User: My target is a 2OG-Fe(II) oxygenase family protein from Sneathiella: MIVMPSAPLRNSRTASVYVNQVFSEEECDRILASLDEDKWEEAMVGGIAGKGVFSVQKDYRSNYQQTVPVANDGFPLNRIGQEISTANSSLWRFDLDGFAEDDLPWVMNYCRVGDHNNWHVDVGQAATASRKLGFSLQLTDGTEYEGGDLAFHRIRKERGELTRKGTLVVFPAFWLHKVAPMIAGHRKSVVGWVHGPSFR

The starting design is an 80-residue minibinder: FYFRFDFDDDDEDDEAFLDFMQDFIELLAFGGDDDDLREFLDDLNEDDFEKMKEFFGDDDDRDEFKDFFEDIFEFYADFR

In silico complex, binder last:
Amino acid sequence: MIVMPSAPLRNSRTASVYVNQVFSEEECDRILASLDEDKWEEAMVGGIAGKGVFSVQKDYRSNYQQTVPVANDGFPLNRIGQEISTANSSLWRFDLDGFAEDDLPWVMNYCRVGDHNNWHVDVGQAATASRKLGFSLQLTDGTEYEGGDLAFHRIRKERGELTRKGTLVVFPAFWLHKVAPMIAGHRKSVVGWVHGPSFR
Amino acid sequence: FYFRFDFDDDDEDDEAFLDFMQDFIELLAFGGDDDDLREFLDDLNEDDFEKMKEFFGDDDDRDEFKDFFEDIFEFYADFR
Repeated sequence: MIVMPSAPLRNSRTASVYVNQVFSEEECDRILASLDEDKWEEAMVGGIAGKGVFSVQKDYRSNYQQTVPVANDGFPLNRIGQEISTANSSLWRFDLDGFAEDDLPWVMNYCRVGDHNNWHVDVGQAATASRKLGFSLQLTDGTEYEGGDLAFHRIRKERGELTRKGTLVVFPAFWLHKVAPMIAGHRKSVVGWVHGPSFR
Repeated sequence: FYFRFDFDDDDEDDEAFLDFMQDFIELLAFGGDDDDLREFLDDLNEDDFEKMKEFFGDDDDRDEFKDFFEDIFEFYADFR
């Protein structure tokens, strides 16, 4: 018997994002307090629309980043990983290997007017090729800034739903999304990826 | 590296391009083969293709458009 490989669960699995306020304000403040103000790195990534060549350009992304400090008990990554497992089992049921040592999460900082991260997916080549799910944990409350909205292609979410302090958003790594330009204030979030084997 | 795009908001041509790119990226992610890719590219109607030309240069024809995505597909197959 020839068994056709199941087509991936294309639209039913890929058209969802998970949203849940799983961290308290005190937990978010603990993460923020752990950051080193001297360690912010400017992060710019390029790409090309309409050219057929992918290259680095400043207009596609403008923000800062630093690695997430992890406590001896695994905080905050252990909590994030547990919630991503919950999200995955209810929505996508992807096979997951976990966080990768060469692709650990960042704190992203959108702190200048115009800071942004235009339409992109998180999968690419080399270290990013095995990304299956991306996530964003909101560290600053949406009332503290203007602009900076996280948006997903084809999926509508209310701003208040995504911007409450402590909200974890989880989405397929191959799903197009953006962070709109900042208008005022600062926006900080934990951003990272969970890896896994090729889809079956 | 990432797939990244520089779009103006509220442009319907941008939405068509994002739709096309989302579908192409899913084909890559779920392990489509050369026949799947060819079918995907052949199904693009002329109206949608004309919207795509903004992003690939006004002089490109449909065969050059297909060659571009076939090259990307082959490139990603080598690194998966």

How does it sit?

Advisor: The binder's opening loop runs along target Trp119 and Val121, pairing backbone to backbone. Its first helix lies across target His153, Arg154, Phe174, Leu176 and Phe199, while its fourth reaches Phe54 and Gln125. All structures and binding effects here are model predictions, not experimental findings.

User: Binder Phe1 touches target Gln125, Asp6 meets Tyr60 and Asn118, and Phe7 touches Trp119. Do F1M, D6G and F7L together improve binding, or are they a liability?

Advisor: They improve predicted binding, and this design becomes the template. Met1 adds a backbone hydrogen bond with target Gln125, Gly6 makes one to Gln57, and Leu7 stays against Trp119. The extra backbone bonding may help, but no mutation can be credited individually.

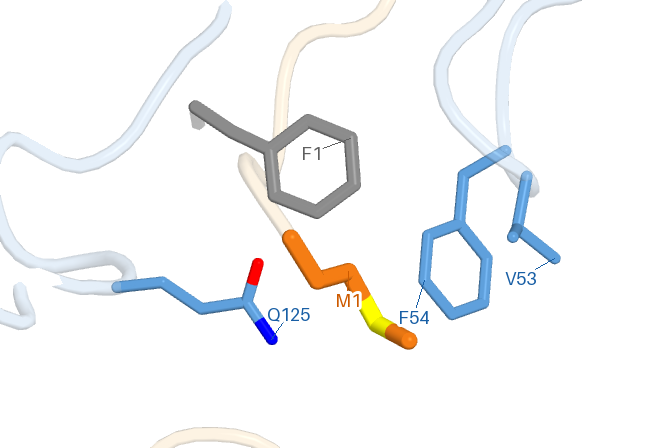
F1M beside target Val53, Phe54 and Gln125, with the old side chain gray, the new one orange and target residues blue. In every panel, a dashed line is a polar contact in that particular model; a bond that most other predictions lack is treated as absent in the text.

User: Binder Tyr2 touches target Thr128, Ala29 meets Phe174 and Phe199, and Gly57 has no regular partner. I'm worried Y2D, A29L and G57P might wreck binding. Should I be?

Advisor: No, predicted binding hardly changes, and the template stays. Asp2 only grazes the target, Leu29 keeps both phenylalanine partners, and Pro57 stays clear. The Tyr2 ring looks dispensable.

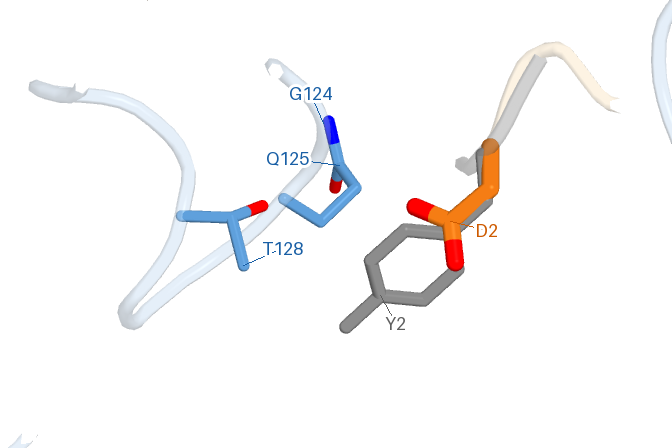
Y2D near target Gly124, Gln125 and Thr128.

User: Binder Ala29 faces those same phenylalanines, and Ile72 touches target Phe54. How do A29F and I72F alter recognition?

Advisor: Predicted recognition worsens. The binder repositions, Phe29 meets target Val123 instead, and Phe72 loses contact. Since leucine is tolerated at 29, a rigid ring may be too bulky there, though I72F could also be responsible.

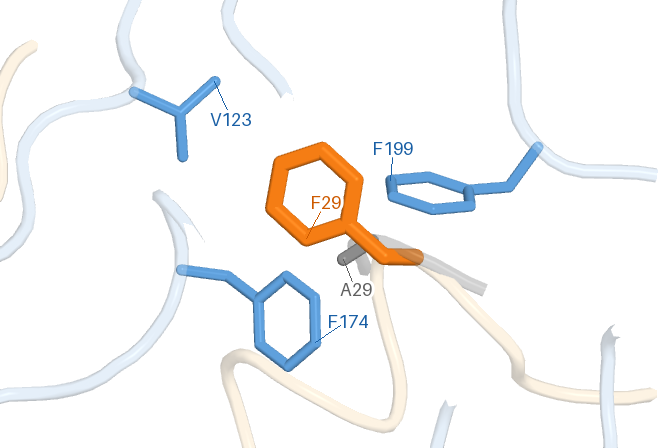
A29F with target Val123, Phe174 and Phe199.

User: Binder Glu26 rests against target Phe174 and Trp175, Ala77 has no partner, and Phe79 brushes Gln125. Would E26L, A77Q and F79N be preferred over the template?

Advisor: No, neither design is predicted to bind better. Leu26 keeps both aromatic partners and adds target Leu9, while Gln77 and Asn79 sit off the interface. Position 26 apparently needs no charge.

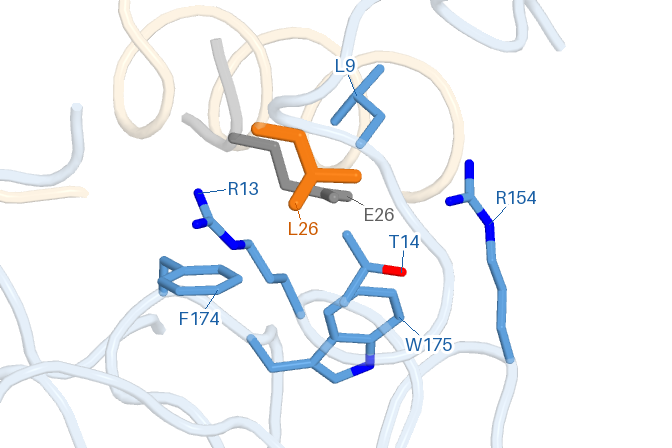
E26L near target Leu9, Phe174 and Trp175.

User: Binder Gln22 nestles among target His153, Arg154, Trp175 and Leu176, hydrogen-bonding to the backbone of Phe174 and Leu176. Tyr76 has no steady partner. Do Q22F and Y76W help, or are they a liability?

Advisor: They're a large predicted liability. Phe22 keeps the neighbours but cannot make those hydrogen bonds, while Trp76 reaches target Val123 and Gly124. Leaving the target backbone without its polar partner is the likely cost, though the mutations come together.

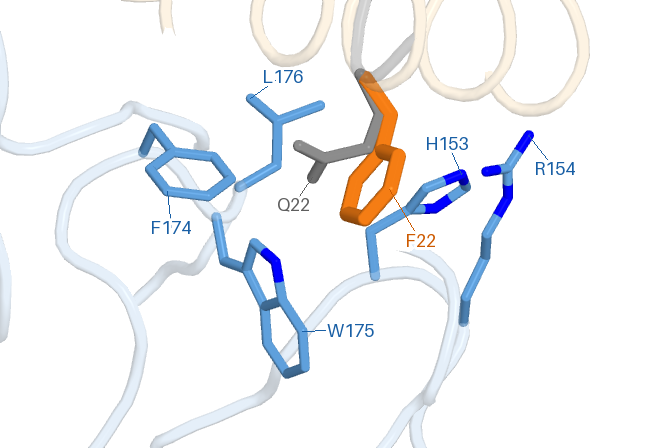
Q22F among target His153, Arg154, Phe174, Trp175 and Leu176.

User: Binder Glu26 touches target Phe174 and Trp175, while Phe69 and Asp78 lie off the interface. Should I worry about E26L, F69I and D78A?

Advisor: Yes, binding is predicted to worsen. Leu26 keeps both partners, and Ile69 and Ala78 gain none, so their contacts don't explain it. E26L appears in a neutral design too, which casts suspicion on the other two, perhaps through the binder's own fold.

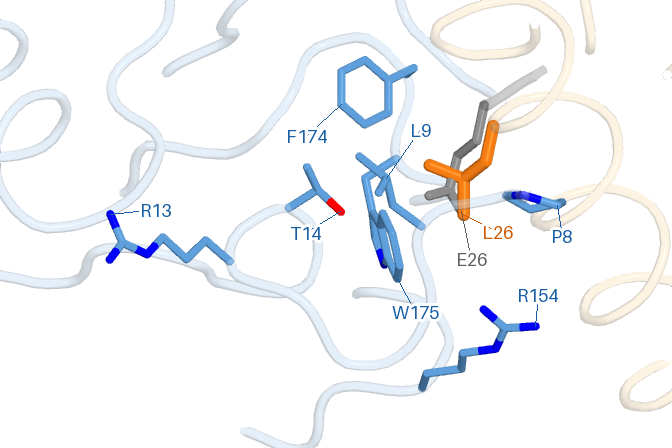
E26L beside target Arg154, Phe174 and Trp175.

User: Binder Asp10 has no partner, Glu26 has its two aromatic neighbours, and Phe68 touches target Val53. How do D10A, E26I and F68Y alter recognition?

Advisor: Recognition worsens in the prediction, and the binder sits differently. Ala10 remains free, Ile26 keeps only target Phe174, and Tyr68 merely skims Ala49 to Lys51. Looser packing at either 26 or 68 could be the cause.

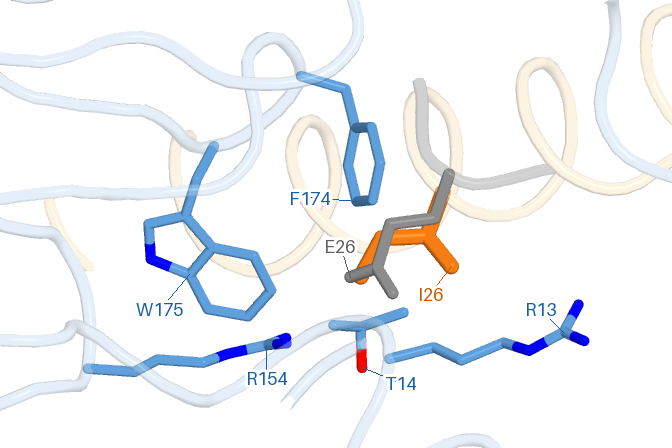
E26I beside target Phe174 and Trp175.

User: Binder Phe5 and Leu18 both touch target Trp119 and Leu176. Phe5 also pairs with the Trp119 backbone, Leu18 meets His153, and Arg80 brushes Ser198. Would F5H, L18E and R80M be preferred over the template?

Advisor: No, the template is predicted to bind far better. The variant cannot be placed reliably, so its contacts are unknown. Putting polar and charged groups onto one hydrophobic patch is plausibly the problem.

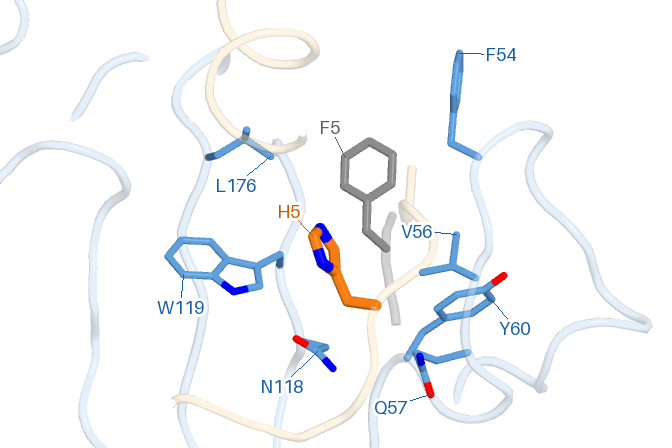
F5H, overlaid on the template's pose, near target Phe54, Trp119 and Leu176.

User: Binder Gly6 hydrogen-bonds to target Gln57, and Ile25 touches Val121 and Phe174. Are G6L and I25Y an improvement or a liability?

Advisor: A predicted liability. Leu6 meets target Tyr60, and Tyr25 trades Phe174 for Leu176. Binder Met1 and Phe3 lose their backbone pairing with the target, suggesting that the added bulk disturbs the opening loop.

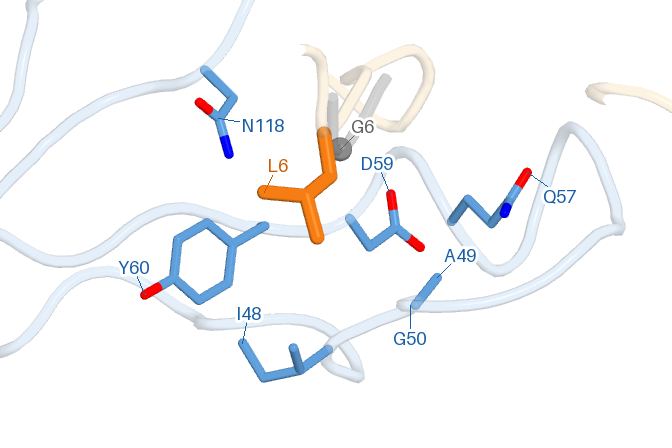
G6L near target Gln57, Tyr60 and Asn118.

User: Neither binder Asp14 nor Tyr76 holds a lasting contact. I'm worried D14V and Y76F might wreck binding. Should I be?

Advisor: No, they should enhance it, and this design becomes the template. Phe76 settles against target Gly124 and Gln125, while Val14 stays off the interface. Losing the hydroxyl may let the ring lie closer, though Val14 could contribute indirectly. The Gly6 bond to target Gln57 disappears, so it seems inessential.

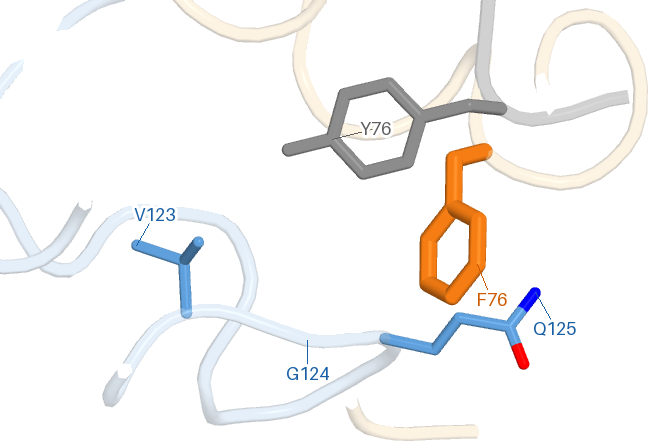
Y76F beside target Val123, Gly124 and Gln125.

User: Binder Ala29 meets target Phe174 and Phe199, and Phe56 now touches Phe54. How do A29L and F56V alter recognition?

Advisor: Predicted recognition is essentially unchanged, so the template stays. Leu29 adds target Val123, Val56 meets Lys51 instead, and binder Ile25 loses Phe174. Leucine again seems to fit without a net gain.

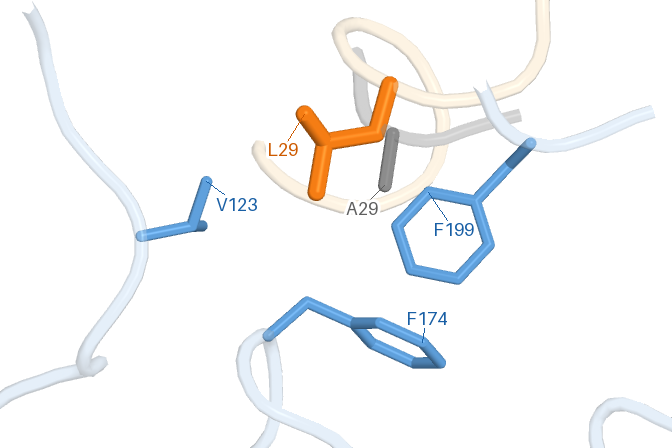
A29L with target Val123, Phe174 and Phe199.

User: Binder Leu7 meets target Asn118 and Trp119. Asp19 hydrogen-bonds to His153 and forms a salt bridge with Arg154, and Phe30 touches Phe174 and Phe199. Would L7F, D19Y and F30H be preferred over the template?

Advisor: No, predicted binding is far worse, with the binder displaced. Phe7 trades target Trp119 for Val56, Tyr19 keeps its neighbours without the polar bonds, and His30 retains only Phe199. The starting design also has Phe7, so the lost charge pair and weaker aromatic packing are likelier causes.

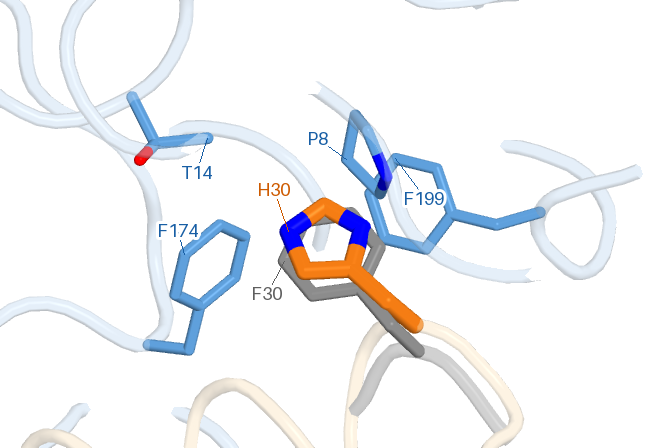
F30H near target Phe174 and Phe199.

User: Binder Met1 touches target Gly52 and Val53 and bonds to Gln125. Asp9 bonds to Trp119 and Lys178, and Leu18 covers Trp119, His153 and Leu176. Do M1S, D9S and L18A help or hurt?

Advisor: They hurt predicted binding badly. The binder moves, Ser1 only grazes the target, Ser9 loses both partners, and Ala18 keeps just target His153. The shorter side chains probably cannot reach, though their shares of the loss are unclear.

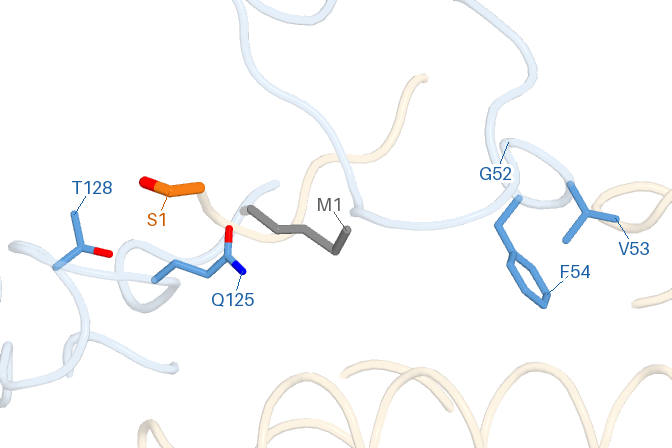
M1S near target Gly52, Val53 and Gln125.

User: Binder Asp19 bonds to target His153 and Arg154, and Gln22 to the backbone of Phe174 and Leu176. Should I worry about D19S and Q22N?

Advisor: Yes, binding is predicted to worsen sharply. Ser19 manages a hydrogen bond to target Arg154 but no salt bridge, and Asn22, one carbon shorter, loses its bonds to the backbone. Polarity alone seems insufficient without the charge and reach.

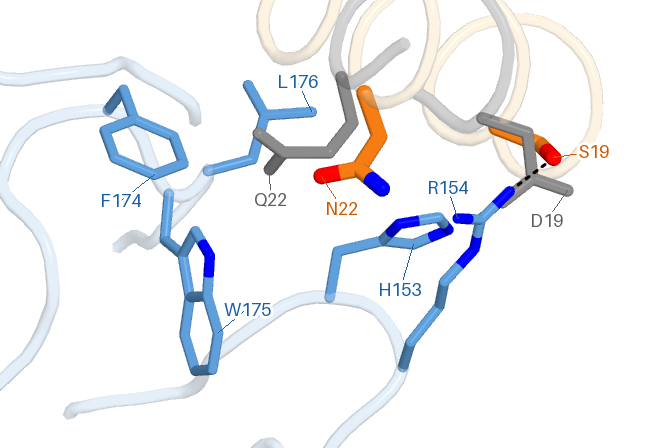
Q22N and D19S near target His153, Arg154, Phe174 and Leu176.

User: Binder Phe3 lies against target Val121 and pairs with its backbone, Leu18 covers the Trp119 patch, and Arg80 bonds to Ser198. How do F3V, L18Q and R80S alter recognition?

Advisor: Predicted recognition becomes much worse, and the binder changes position. Val3 and Ser80 lose contact. Gln18 hydrogen-bonds to target Trp119 and His153 but leaves Leu176. Those bonds apparently cannot make up for the lost hydrophobic packing and backbone pairing.

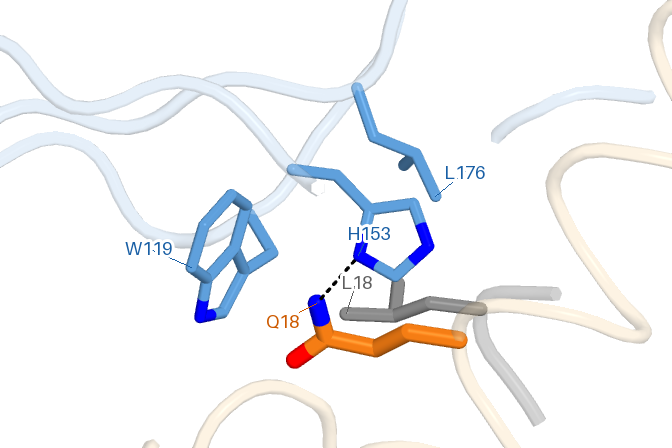
L18Q with target Trp119, His153 and Leu176.

User: Binder Tyr2 touches target Thr128, Glu26 touches Phe174, and Phe56 touches Phe54. Would Y2D, E26L and F56V be preferred over the template?

Advisor: No, they are predicted to bind about equally. Asp2 and Val56 make only glancing contacts, while Leu26 adds target Trp175. All three appear in other neutral designs, suggesting forgiving positions.

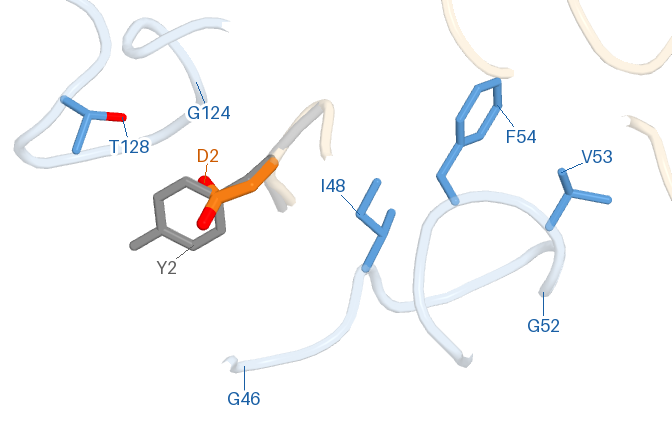
Y2D near target Phe54, Gly124 and Thr128.

User: Which design comes out best, and what does this target want?

Advisor: The best predicted binder carries F1M, D6G, F7L, D14V and Y76F, and its interface is modelled with confidence: MYFRFGLDDDDEDVEAFLDFMQDFIELLAFGGDDDDLREFLDDLNEDDFEKMKEFFGDDDDRDEFKDFFEDIFEFFADFR

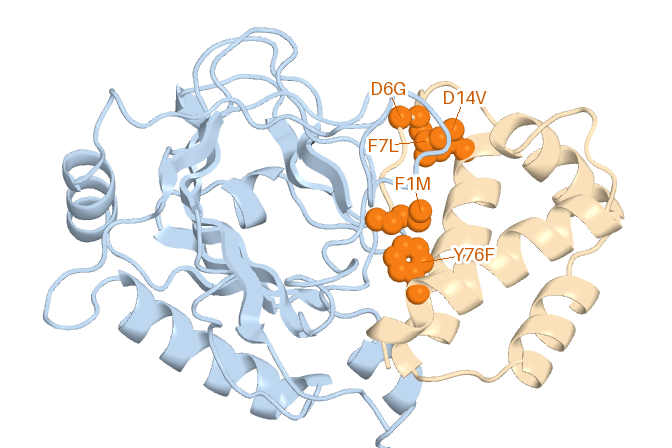
The final complex, with the target pale blue, the binder pale orange and side chains changed from the start as orange spheres.

The predictions favor an opening loop whose backbone pairs with target Trp119, Val121 and Gln125, with Met1, Phe3 and a small residue at 6. They favor hydrophobic binder Phe5 and Leu18 over target Trp119 and Leu176, and Ile25 and Phe30 against Phe174. Binder Asp19 supplies a negative charge for target Arg154, and Gln22 an amide long enough to reach the backbone of Phe174 and Leu176. Binder Phe76 appears to suit target Gly124 and Gln125.

Binder positions 2 and 56 tolerate change, and 26 and 29 accept leucine. The predictions argue against polar or shortened side chains at 5 and 18, replacing Asp19 or Gln22, and bulky rings at 25 or 29. Because mutations always come in groups, each single-position preference remains an inference.